The target is a bacterial [ribosomal protein bS18]-alanine N-acetyltransferase.

Target sequence: MDKLVIRDMGEEDILEVVNIEQVSFSTPWSEQSFLRELYRKYSIMKVAVFRDKIIGYICADYKFHEACILNLAVHPDYRRRGVATILMNNVINELKNRGCVFLYLKVRFSNTGAKEFYKRFGFKTESIRKKYYSNPDEDALVMMGRL

Starting antibody Fv, with VH and VL each numbered sequentially: VH: EVQLQQSGAELVKPGASVKLSCTASGFTFLASVIHWVKQRPEQGLEWIGRILIQLGSIKYDPKFQGKATITADTSSNTAYLQLSSLTSEDTAVYYCARLSHSYYWGQGTTLTVSS VL: DIVLTQSQKFMSTSVGDRVSVTCKASQNVNSRLAWYQQKPGQSPKALIYSASLRASGVPDRFTGSGSGTDFTLTISNVQSEDLAEYFCQQSASLPLTFGGGTKLEIK

The predicted pose of the binder on its target:
Amino acid sequence: MDKLVIRDMGEEDILEVVNIEQVSFSTPWSEQSFLRELYRKYSIMKVAVFRDKIIGYICADYKFHEACILNLAVHPDYRRRGVATILMNNVINELKNRGCVFLYLKVRFSNTGAKEFYKRFGFKTESIRKKYYSNPDEDALVMMGRL
Amino acid sequence: EVQLQQSGAELVKPGASVKLSCTASGFTFLASVIHWVKQRPEQGLEWIGRILIQLGSIKYDPKFQGKATITADTSSNTAYLQLSSLTSEDTAVYYCARLSHSYYWGQGTTLTVSS
Amino acid sequence: DIVLTQSQKFMSTSVGDRVSVTCKASQNVNSRLAWYQQKPGQSPKALIYSASLRASGVPDRFTGSGSGTDFTLTISNVQSEDLAEYFCQQSASLPLTFGGGTKLEIK
């Protein structure tokens, strides 16, 4: 992806981000959830921009030596072109620079594609959270990677 | 192509109010965030507040609570800054701006408060 | 409120030189820092956003670096038209705040 730019998310991005969120998840974050996370202390909120269009985003937080990927999505028309990998690498590099050692995330138990994606980054299943997701009700896999 | 056209210079008396305008073109106003910034010589730039146009959500710097009122009219693609109970401390240049990924500033409106 | 400190109020340089303008934040802003140029009688113009990304139309002699609390705007091969005041601005927390500015003079 030539001319792909990863930059900080801003308030003007939220509408495009929510549009991707709503077609990507059965329980999408609200506009207000993104605004709240944008200003949360120790948050990392990034967008992937291609030809002035937001085509993906990643949201993370961190505390001391631990961090969590809270949300990651790519616009349906731009999937399988390495955008999620570029977003992940950008955030991982920033977290390493801040001294984070452990990175956690949650995925739906049934989401084989996301599990395979995160395994390529060295994430392994850490635990299971019963009925963490809804619509439909589903367990979450908690995965962990060492930075 | 992006433009933020601000209203002209104002000369007003202490204690009065003034309403400054900022008309947008070249982008989707409804999907934007408009900020207001005050600039005085030697005091630099001060953020007054912003409005998320679609939500109608407004935030102010606490220093400007009660002094500033931000509004917008989506039918005219215009944002407004009203300043009340004017004093000499309100003499400044006032900018409307986009302060996110589309960094663009209006030309500024000079407000002079003089008895 | 996050305070942005530009310790150098004035800097003097010559055409062709390299100059660095610094900005220190009172708390972590990650990479949510922008740099502006303001020439006399003009409105501010964005140079750098997200700490290191150049705004559209900005010459590559302007570079931004840093993260967290310590940030630098570097102007390589300074040109006479670079006579201006330079401000940093953070967008990590409301209220948005600006540095006090650094006036660059060209000898």
């Amino acid at each position: 992806m030539d001319k792909l730019v990863i930059r900080d998310m801003g308030e003007e991005d939220i509408l495009e981000v929510v549009n991707i969120e709503q077609v990507s998840f059965s329980t999408p974050w609200s506009e207000q959830s993104f605004l709240r996370e944008l200003y949360r202390k120790y948050s990392i909120m990034k967008v992937a921009v291609f030809r002035d269009k937001i085509i993906g985003y990643i949201c993370a937080d961190y505390k001391f030596h631990e961090a969590c990927i809270l949300n990651l999505a790519v616009h349906p028309d731009y999937r399988r072109r390495g955008v999620a990998t570029i977003l992940m690498n950008n955030v991982i590099n920033e977290l390493k620079n801040r001294g984070c050692v452990f990175l956690y995330l949650k995925v739906r138990f049934s989401n084989t594609g996301a599990k395979e994606f995160y395994k390529r980054f060295g994430f392994k299943t850490e635990s299971i959270r019963k009925k963490y997701y809804s619509n439909p009700d589903e367990d979450a896999l908690v995965m962990m990677g060492r930075l | 192509e992006v433009q933020l056209q601000q209203s002209g210079a104002e000369l007003v008396k202490p204690g009065a109010s003034v309403k400054l305008s900022c008309t947008a073109s070249g982008f989707t106003f409804l999907a934007s965030v408009i900020h207001w910034v005050k600039q005085r010589p030697e005091q630099g730039l001060e953020w007054i507040g912003r409005i998320l146009i679609q939500l109608g959500s407004i935030k102010y710097d606490p220093k400007f609570q009660g002094k500033a009122t931000i509004t917008a009219d989506t039918s005219s693609n215009t944002a407004y800054l009203q300043l009340s109970s004017l004093t000499s401390e309100d003499t400044a240049v006032y900018y409307c701006a986009r302060l996110s990924h589309s960094y663009y500033w209006g030309q500024g409106t000079t407000l002079t408060v003089s008895s | 409120d996050i305070v942005l400190t530009q310790s150098q109020k004035f800097m003097s340089t010559s055409v062709g030189d390299r100059v660095s303008v610094t900005c220190k934040a009172s708390q972590n802003v990650n990479s949510r820092l922008a740099w502006y140029q303001q020439k006399p009688g003009q409105s501010p113009k964005a140079l750098i956003y997200s700490a290191s990304l150049r705004a559209s139309g900005v010459p590559d002699r302007f570079t931004g670096s840093g993260s967290g609390t310590d940030f630098t705007l570097t102007i390589s091969n300074v040109q006479s038209e670079d006579l201006a005041e330079y401000f940093c601005q953070q967008s990590a927390s409301l209220p948005l705040t600006f540095g006090g500015g650094t006036k660059l003079e060209i000898k």

All structures and outcomes here come from computed predictions, not from measurements.

The first mutant carries VH R50Q. In CDR-H2, R50 lies against target E11 and forms a salt bridge with it. The mutant scores far below the starting design. No reliable pose emerges, so its contacts cannot be read. Glutamine is shorter and uncharged, and the likely cost is the lost pairing with the E11 carboxylate. R50 stays.

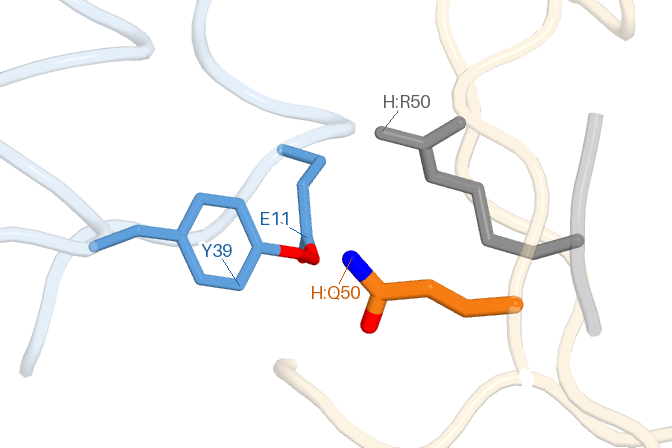
VH R50Q is shown near target E11 and Y39, with the old side chain in gray, the new one in orange and target residues in blue. Throughout, dashed lines are the polar contacts of just the one model drawn; only those that persist from model to model count as bonds in the text.

VL N30Q lengthens a CDR-L1 asparagine that hydrogen bonds to target Y62, R98 and the S43 backbone, and also rests against target R98. Computed binding is about unchanged. Q30 keeps the backbone bond and the packing but loses the other bonds. VL N28 also loses its bonds to target Y62 and R98, and VH V33 its backbone bond to target E12. These appear to matter little here, and the edit is not kept.

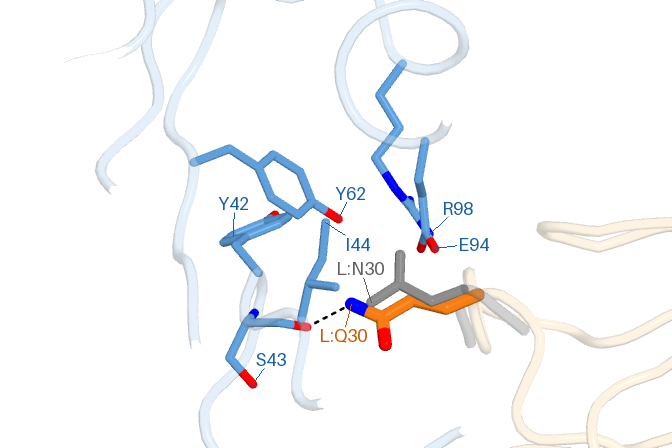
VL N30Q is shown with target Y42, S43, I44, Y62, E94 and R98.

VL S93L and VL L94K change neighbors in CDR-L3, where S93 only grazes target Y39 and L94 packs against it. The pair is predicted to destabilize the complex severely. The binder can no longer be placed with confidence. Lysine may be a poor substitute for leucine against the aromatic ring, or the larger residue at 93 may disturb the loop. Both edits are dropped.

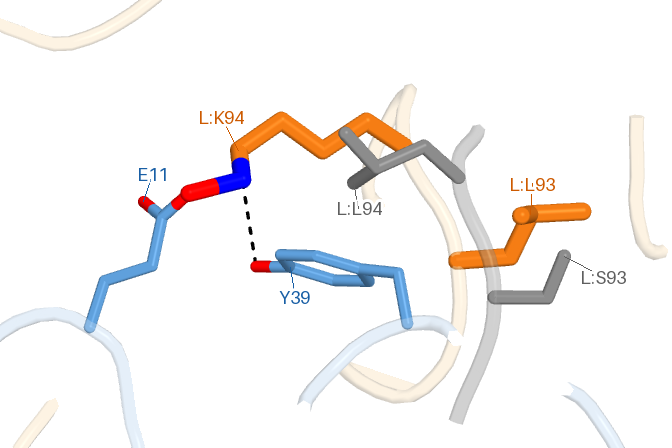
VL S93L and VL L94K are shown with target E11 and Y39.

The next mutant combines VH Q54Y in CDR-H2 with VH S102R in CDR-H3. Q54 sits against target L15, while S102 hardly reaches target E12. Computed binding goes up, and this becomes the best design so far. Y54 still covers L15, and R102 packs against E12 and makes a salt bridge to it. Elsewhere, VL N30 stops packing against target R98, and VL S31 loses its hydrogen bonds to target D8 and K46. A ring on a hydrophobic side chain and a positive charge beside a glutamate are both plausible gains, but their shares cannot be separated.

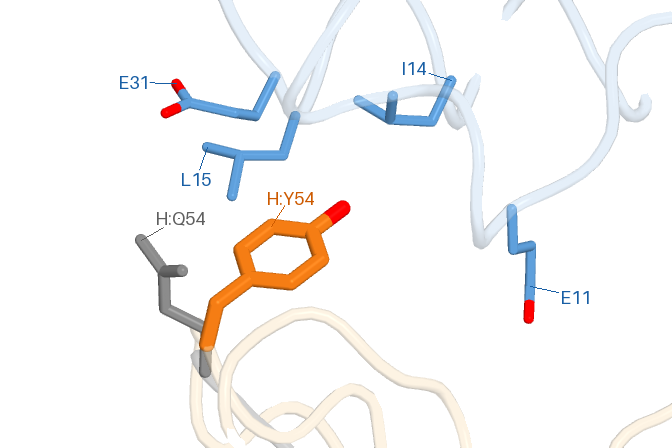
VH Q54Y is shown with target E11, I14, L15 and E31.

VH Y54L and VL L94I replace the tyrosine on target L15 and the leucine on target Y39. The mutant scores below the best design so far and is set aside. Both new residues pack against the same partners as before, so the contacts do not explain the drop. Shape may matter, since leucine lacks tyrosine's flat ring and isoleucine branches closer to the backbone than leucine.

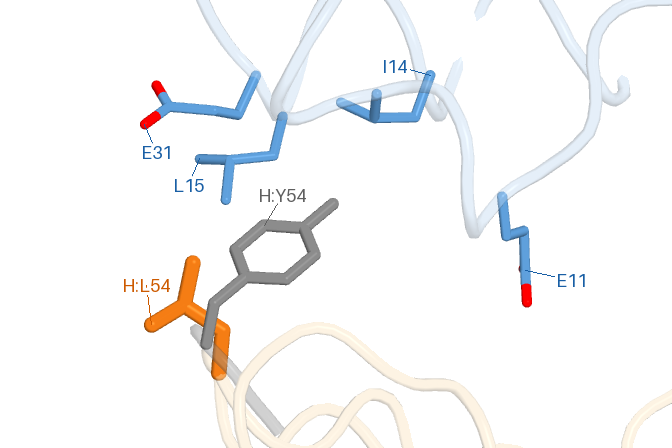
VH Y54L is shown with target E11, I14, L15 and E31.

VL A92R puts a long, charged side chain in CDR-L3, where alanine only brushes target L38 and Y39. The edit is predicted to stabilize the complex and is carried forward. R92 hydrogen bonds to the backbone of target R40, and VL S31 gains a backbone hydrogen bond to target D8. The benefit probably comes from arginine's reach, which brings a hydrogen bond donor to the main chain of a target loop without needing an acidic partner.

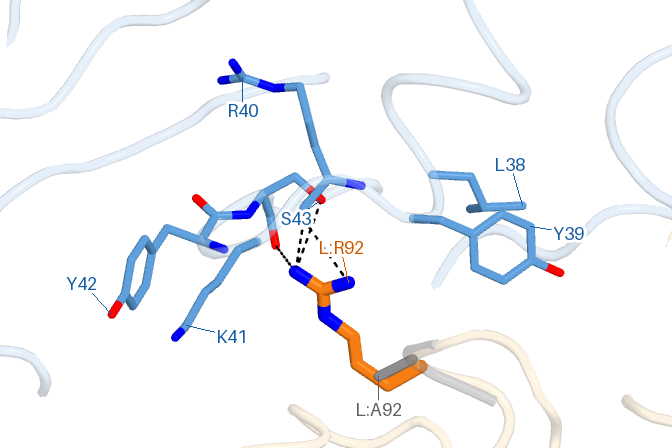
VL A92R is shown with target L38, Y39, R40, K41, Y42 and S43.

VL S93A removes the hydroxyl from the adjacent serine, which has only marginal contact with target Y39. The mutant scores level with the best design so far. Alanine touches Y39 just as lightly, suggesting that the hydroxyl contributes little. S93 is retained.

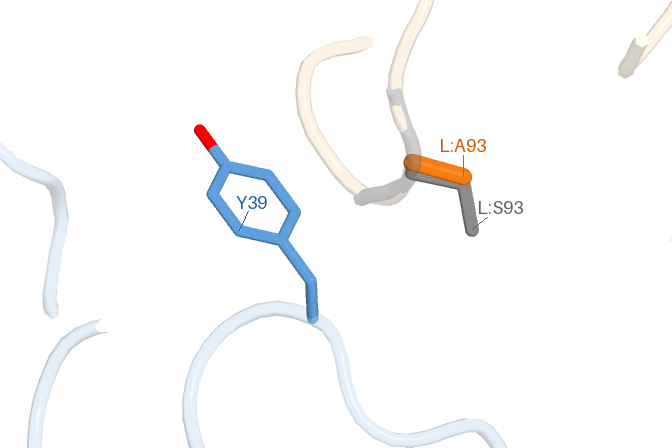
VL S93A is shown with target Y39.

VH S32G and VL N28S shorten residues in CDR-H1 and CDR-L1. S32 skims target E12, and N28 hydrogen bonds to target Y62. Computed binding holds roughly steady. G32 remains at the edge of E12, S28 has no lasting target contact, and VH Y54 picks up packing against target E31. Either the lost bond is minor or the changes offset each other. Neither edit is kept.

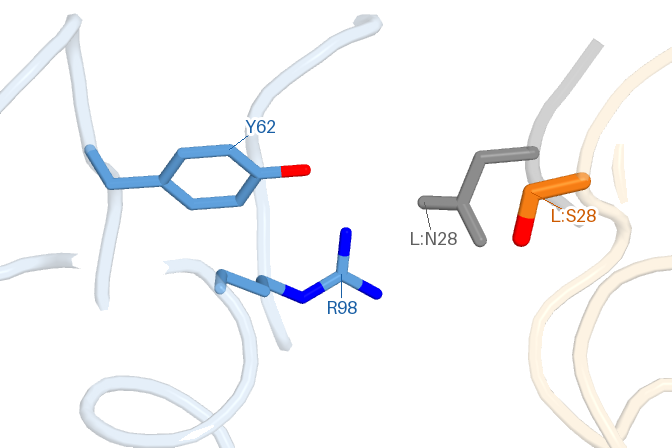
VL N28S is shown with target Y62 and R98.

VH L52A trims a CDR-H2 leucine that lies against target L35. The predicted stability of the complex stays about the same. Alanine makes no consistent contact with the target, and VH R102 loses a salt bridge to target D52. Neither that bridge nor the contact between the leucines seems essential. The best design so far keeps L52.

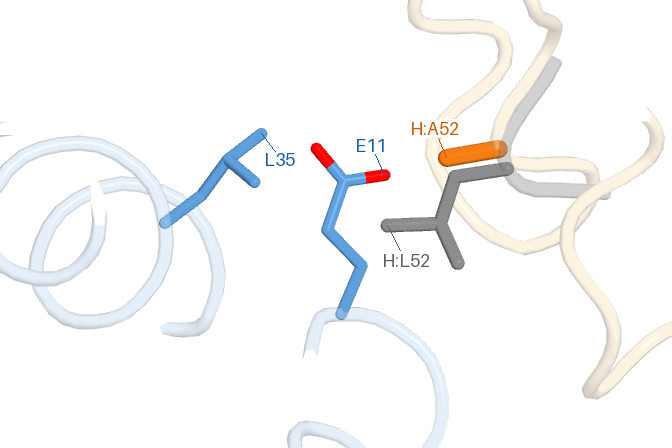
VH L52A is shown with target E11 and L35.

VL Y49F takes the hydroxyl off a framework tyrosine that only lightly touches target R7. The mutant scores on a par with the best design so far. Phenylalanine makes the same glancing contact, so the hydroxyl probably has little role at the interface. The edit is not adopted.

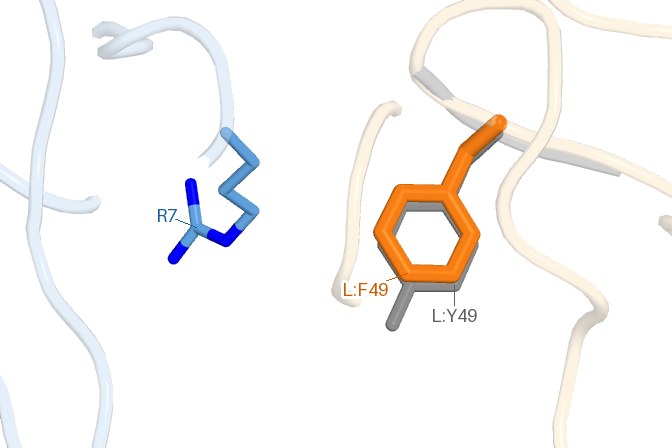
VL Y49F is shown with target R7.

VL N30Q comes up again, now alongside VH Y54, VH R102 and VL R92. Here N30 hydrogen bonds to target R98 and the target S43 backbone. The mutant scores above the best design so far and replaces it. Q30 keeps only the S43 bond, while VL N28 loses its bond to target Y62 and VL R32 stops packing against target L38. These losses do not account for the gain. Since the same edit is neutral in the starting design, its effect may depend on the residues around it.

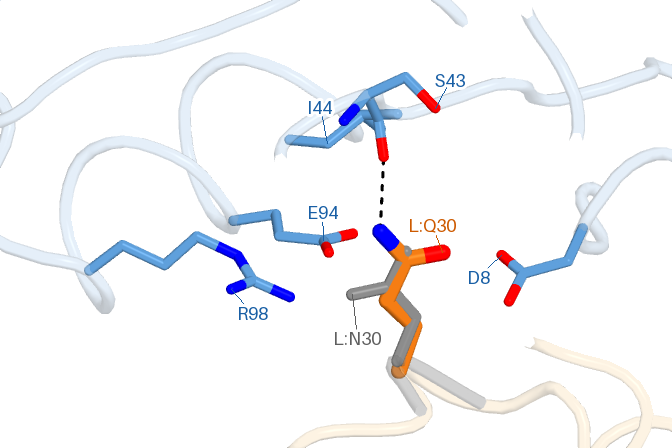
VL N30Q is shown with target D8, S43, I44, E94 and R98.

VL S91K introduces a lysine in CDR-L3, at a serine that scarcely meets target Y39. Computed binding goes down, and S91 stays. K91 engages Y39 no more than serine does, but contacts shift elsewhere. VH S100 and H101 gain hydrogen bonds to target E12 and R7 respectively, and VL Y49 packs against R7. Meanwhile, VH R102 stops packing against E12, and target D8 loses both its salt bridge with VL R32 and its backbone hydrogen bond with VL S31. Making room for the lysine may loosen the hold on these acidic residues.

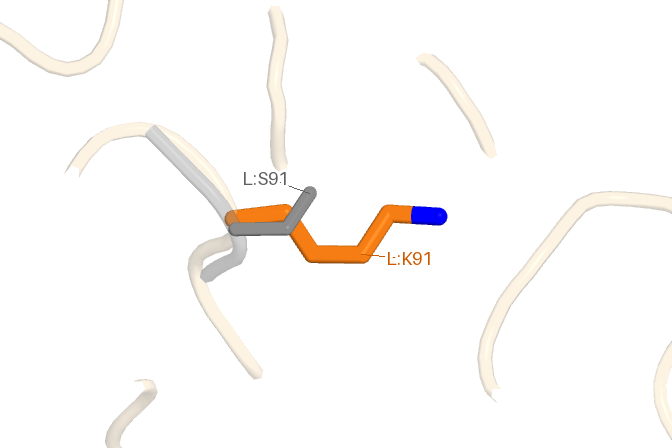
VL S91K is shown with no target residue near enough to be drawn.

VL L53I and VL L94R alter the CDR-L2 leucine resting on target V5 and R7 and the CDR-L3 leucine on target Y39. Together they are predicted to destabilize the complex, and both are discarded. I53 keeps contact with R7 but loses V5, while R94 stays on Y39 and adds a salt bridge to target E11. The lost packing or a poorer fit of arginine at 94 may outweigh the new charge pair, though neither edit is tested alone.

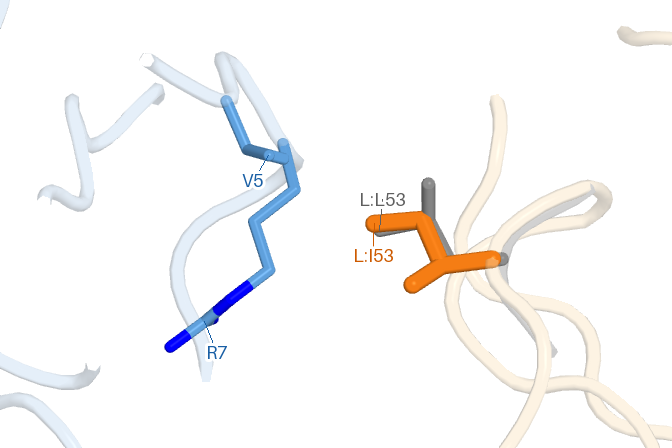
VL L53I is shown with target V5 and R7.

VL L96H changes a CDR-L3 leucine that has no persistent contact with the target. Computed binding shows no clear change. H96 packs against target Y39, and VL R32 regains its packing against target L38. The added contacts may be too weak to matter, or may be offset by the cost of burying a polar ring. L96 is retained.

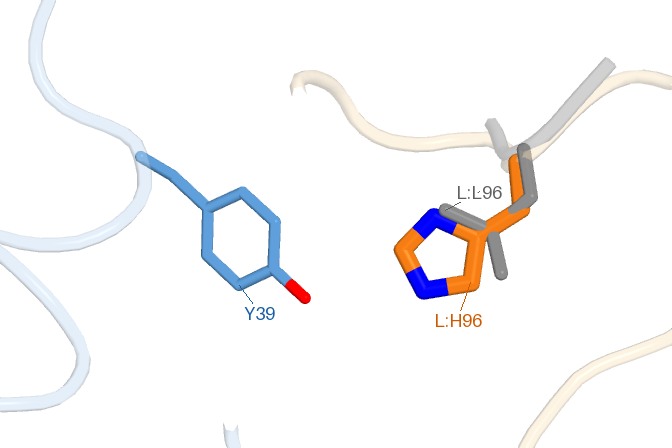
VL L96H is shown with target Y39.

The best design overall carries VH Q54Y, VH S102R, VL N30Q and VL A92R. It scores far above the starting design, and its interface is predicted with confidence.

Final sequence: VH: EVQLQQSGAELVKPGASVKLSCTASGFTFLASVIHWVKQRPEQGLEWIGRILIYLGSIKYDPKFQGKATITADTSSNTAYLQLSSLTSEDTAVYYCARLSHRYYWGQGTTLTVSS VL: DIVLTQSQKFMSTSVGDRVSVTCKASQNVQSRLAWYQQKPGQSPKALIYSASLRASGVPDRFTGSGSGTDFTLTISNVQSEDLAEYFCQQSRSLPLTFGGGTKLEIK

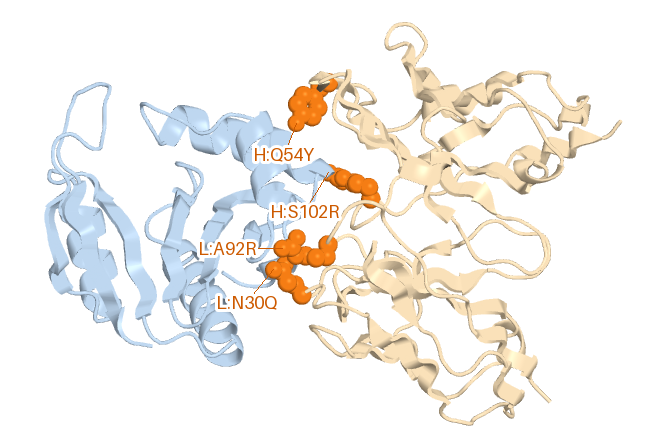
The whole final complex is shown with the target in pale blue, the binder in pale orange and the side chains that differ from the start as orange spheres.

The predictions favor a binder that meets this target's acidic residues with well-placed arginines: VH R50 at target E11, VH R98 and R102 at target E12, and VL R32 at target D8. The evidence is strongest for VH R50, where glutamine alone causes a large drop in computed binding. VH R102 arrives together with VH Y54, and the roles of VH R98 and VL R32 rest on modelled contacts alone. The predictions also favor long hydrogen bond donors facing the target's backbone, with arginine at VL 92 for target R40 and, in the improved background, glutamine at VL 30 for target S43.

Around these polar contacts, the favored combination is tyrosine at VH 54 over target L15 and E31, leucine at VL 94 on target Y39, and leucine at VL 53 on target V5 and R7. All of these preferences come from paired edits. VH 32 and 52 and VL 28, 49, 93 and 96 each tolerate a substitution without predicted gain. The changes to avoid are removing the charge at VH 50, putting lysine at VL 91 and, with less certainty, replacing VL L94, since every mutant that does so scores below the design it comes from.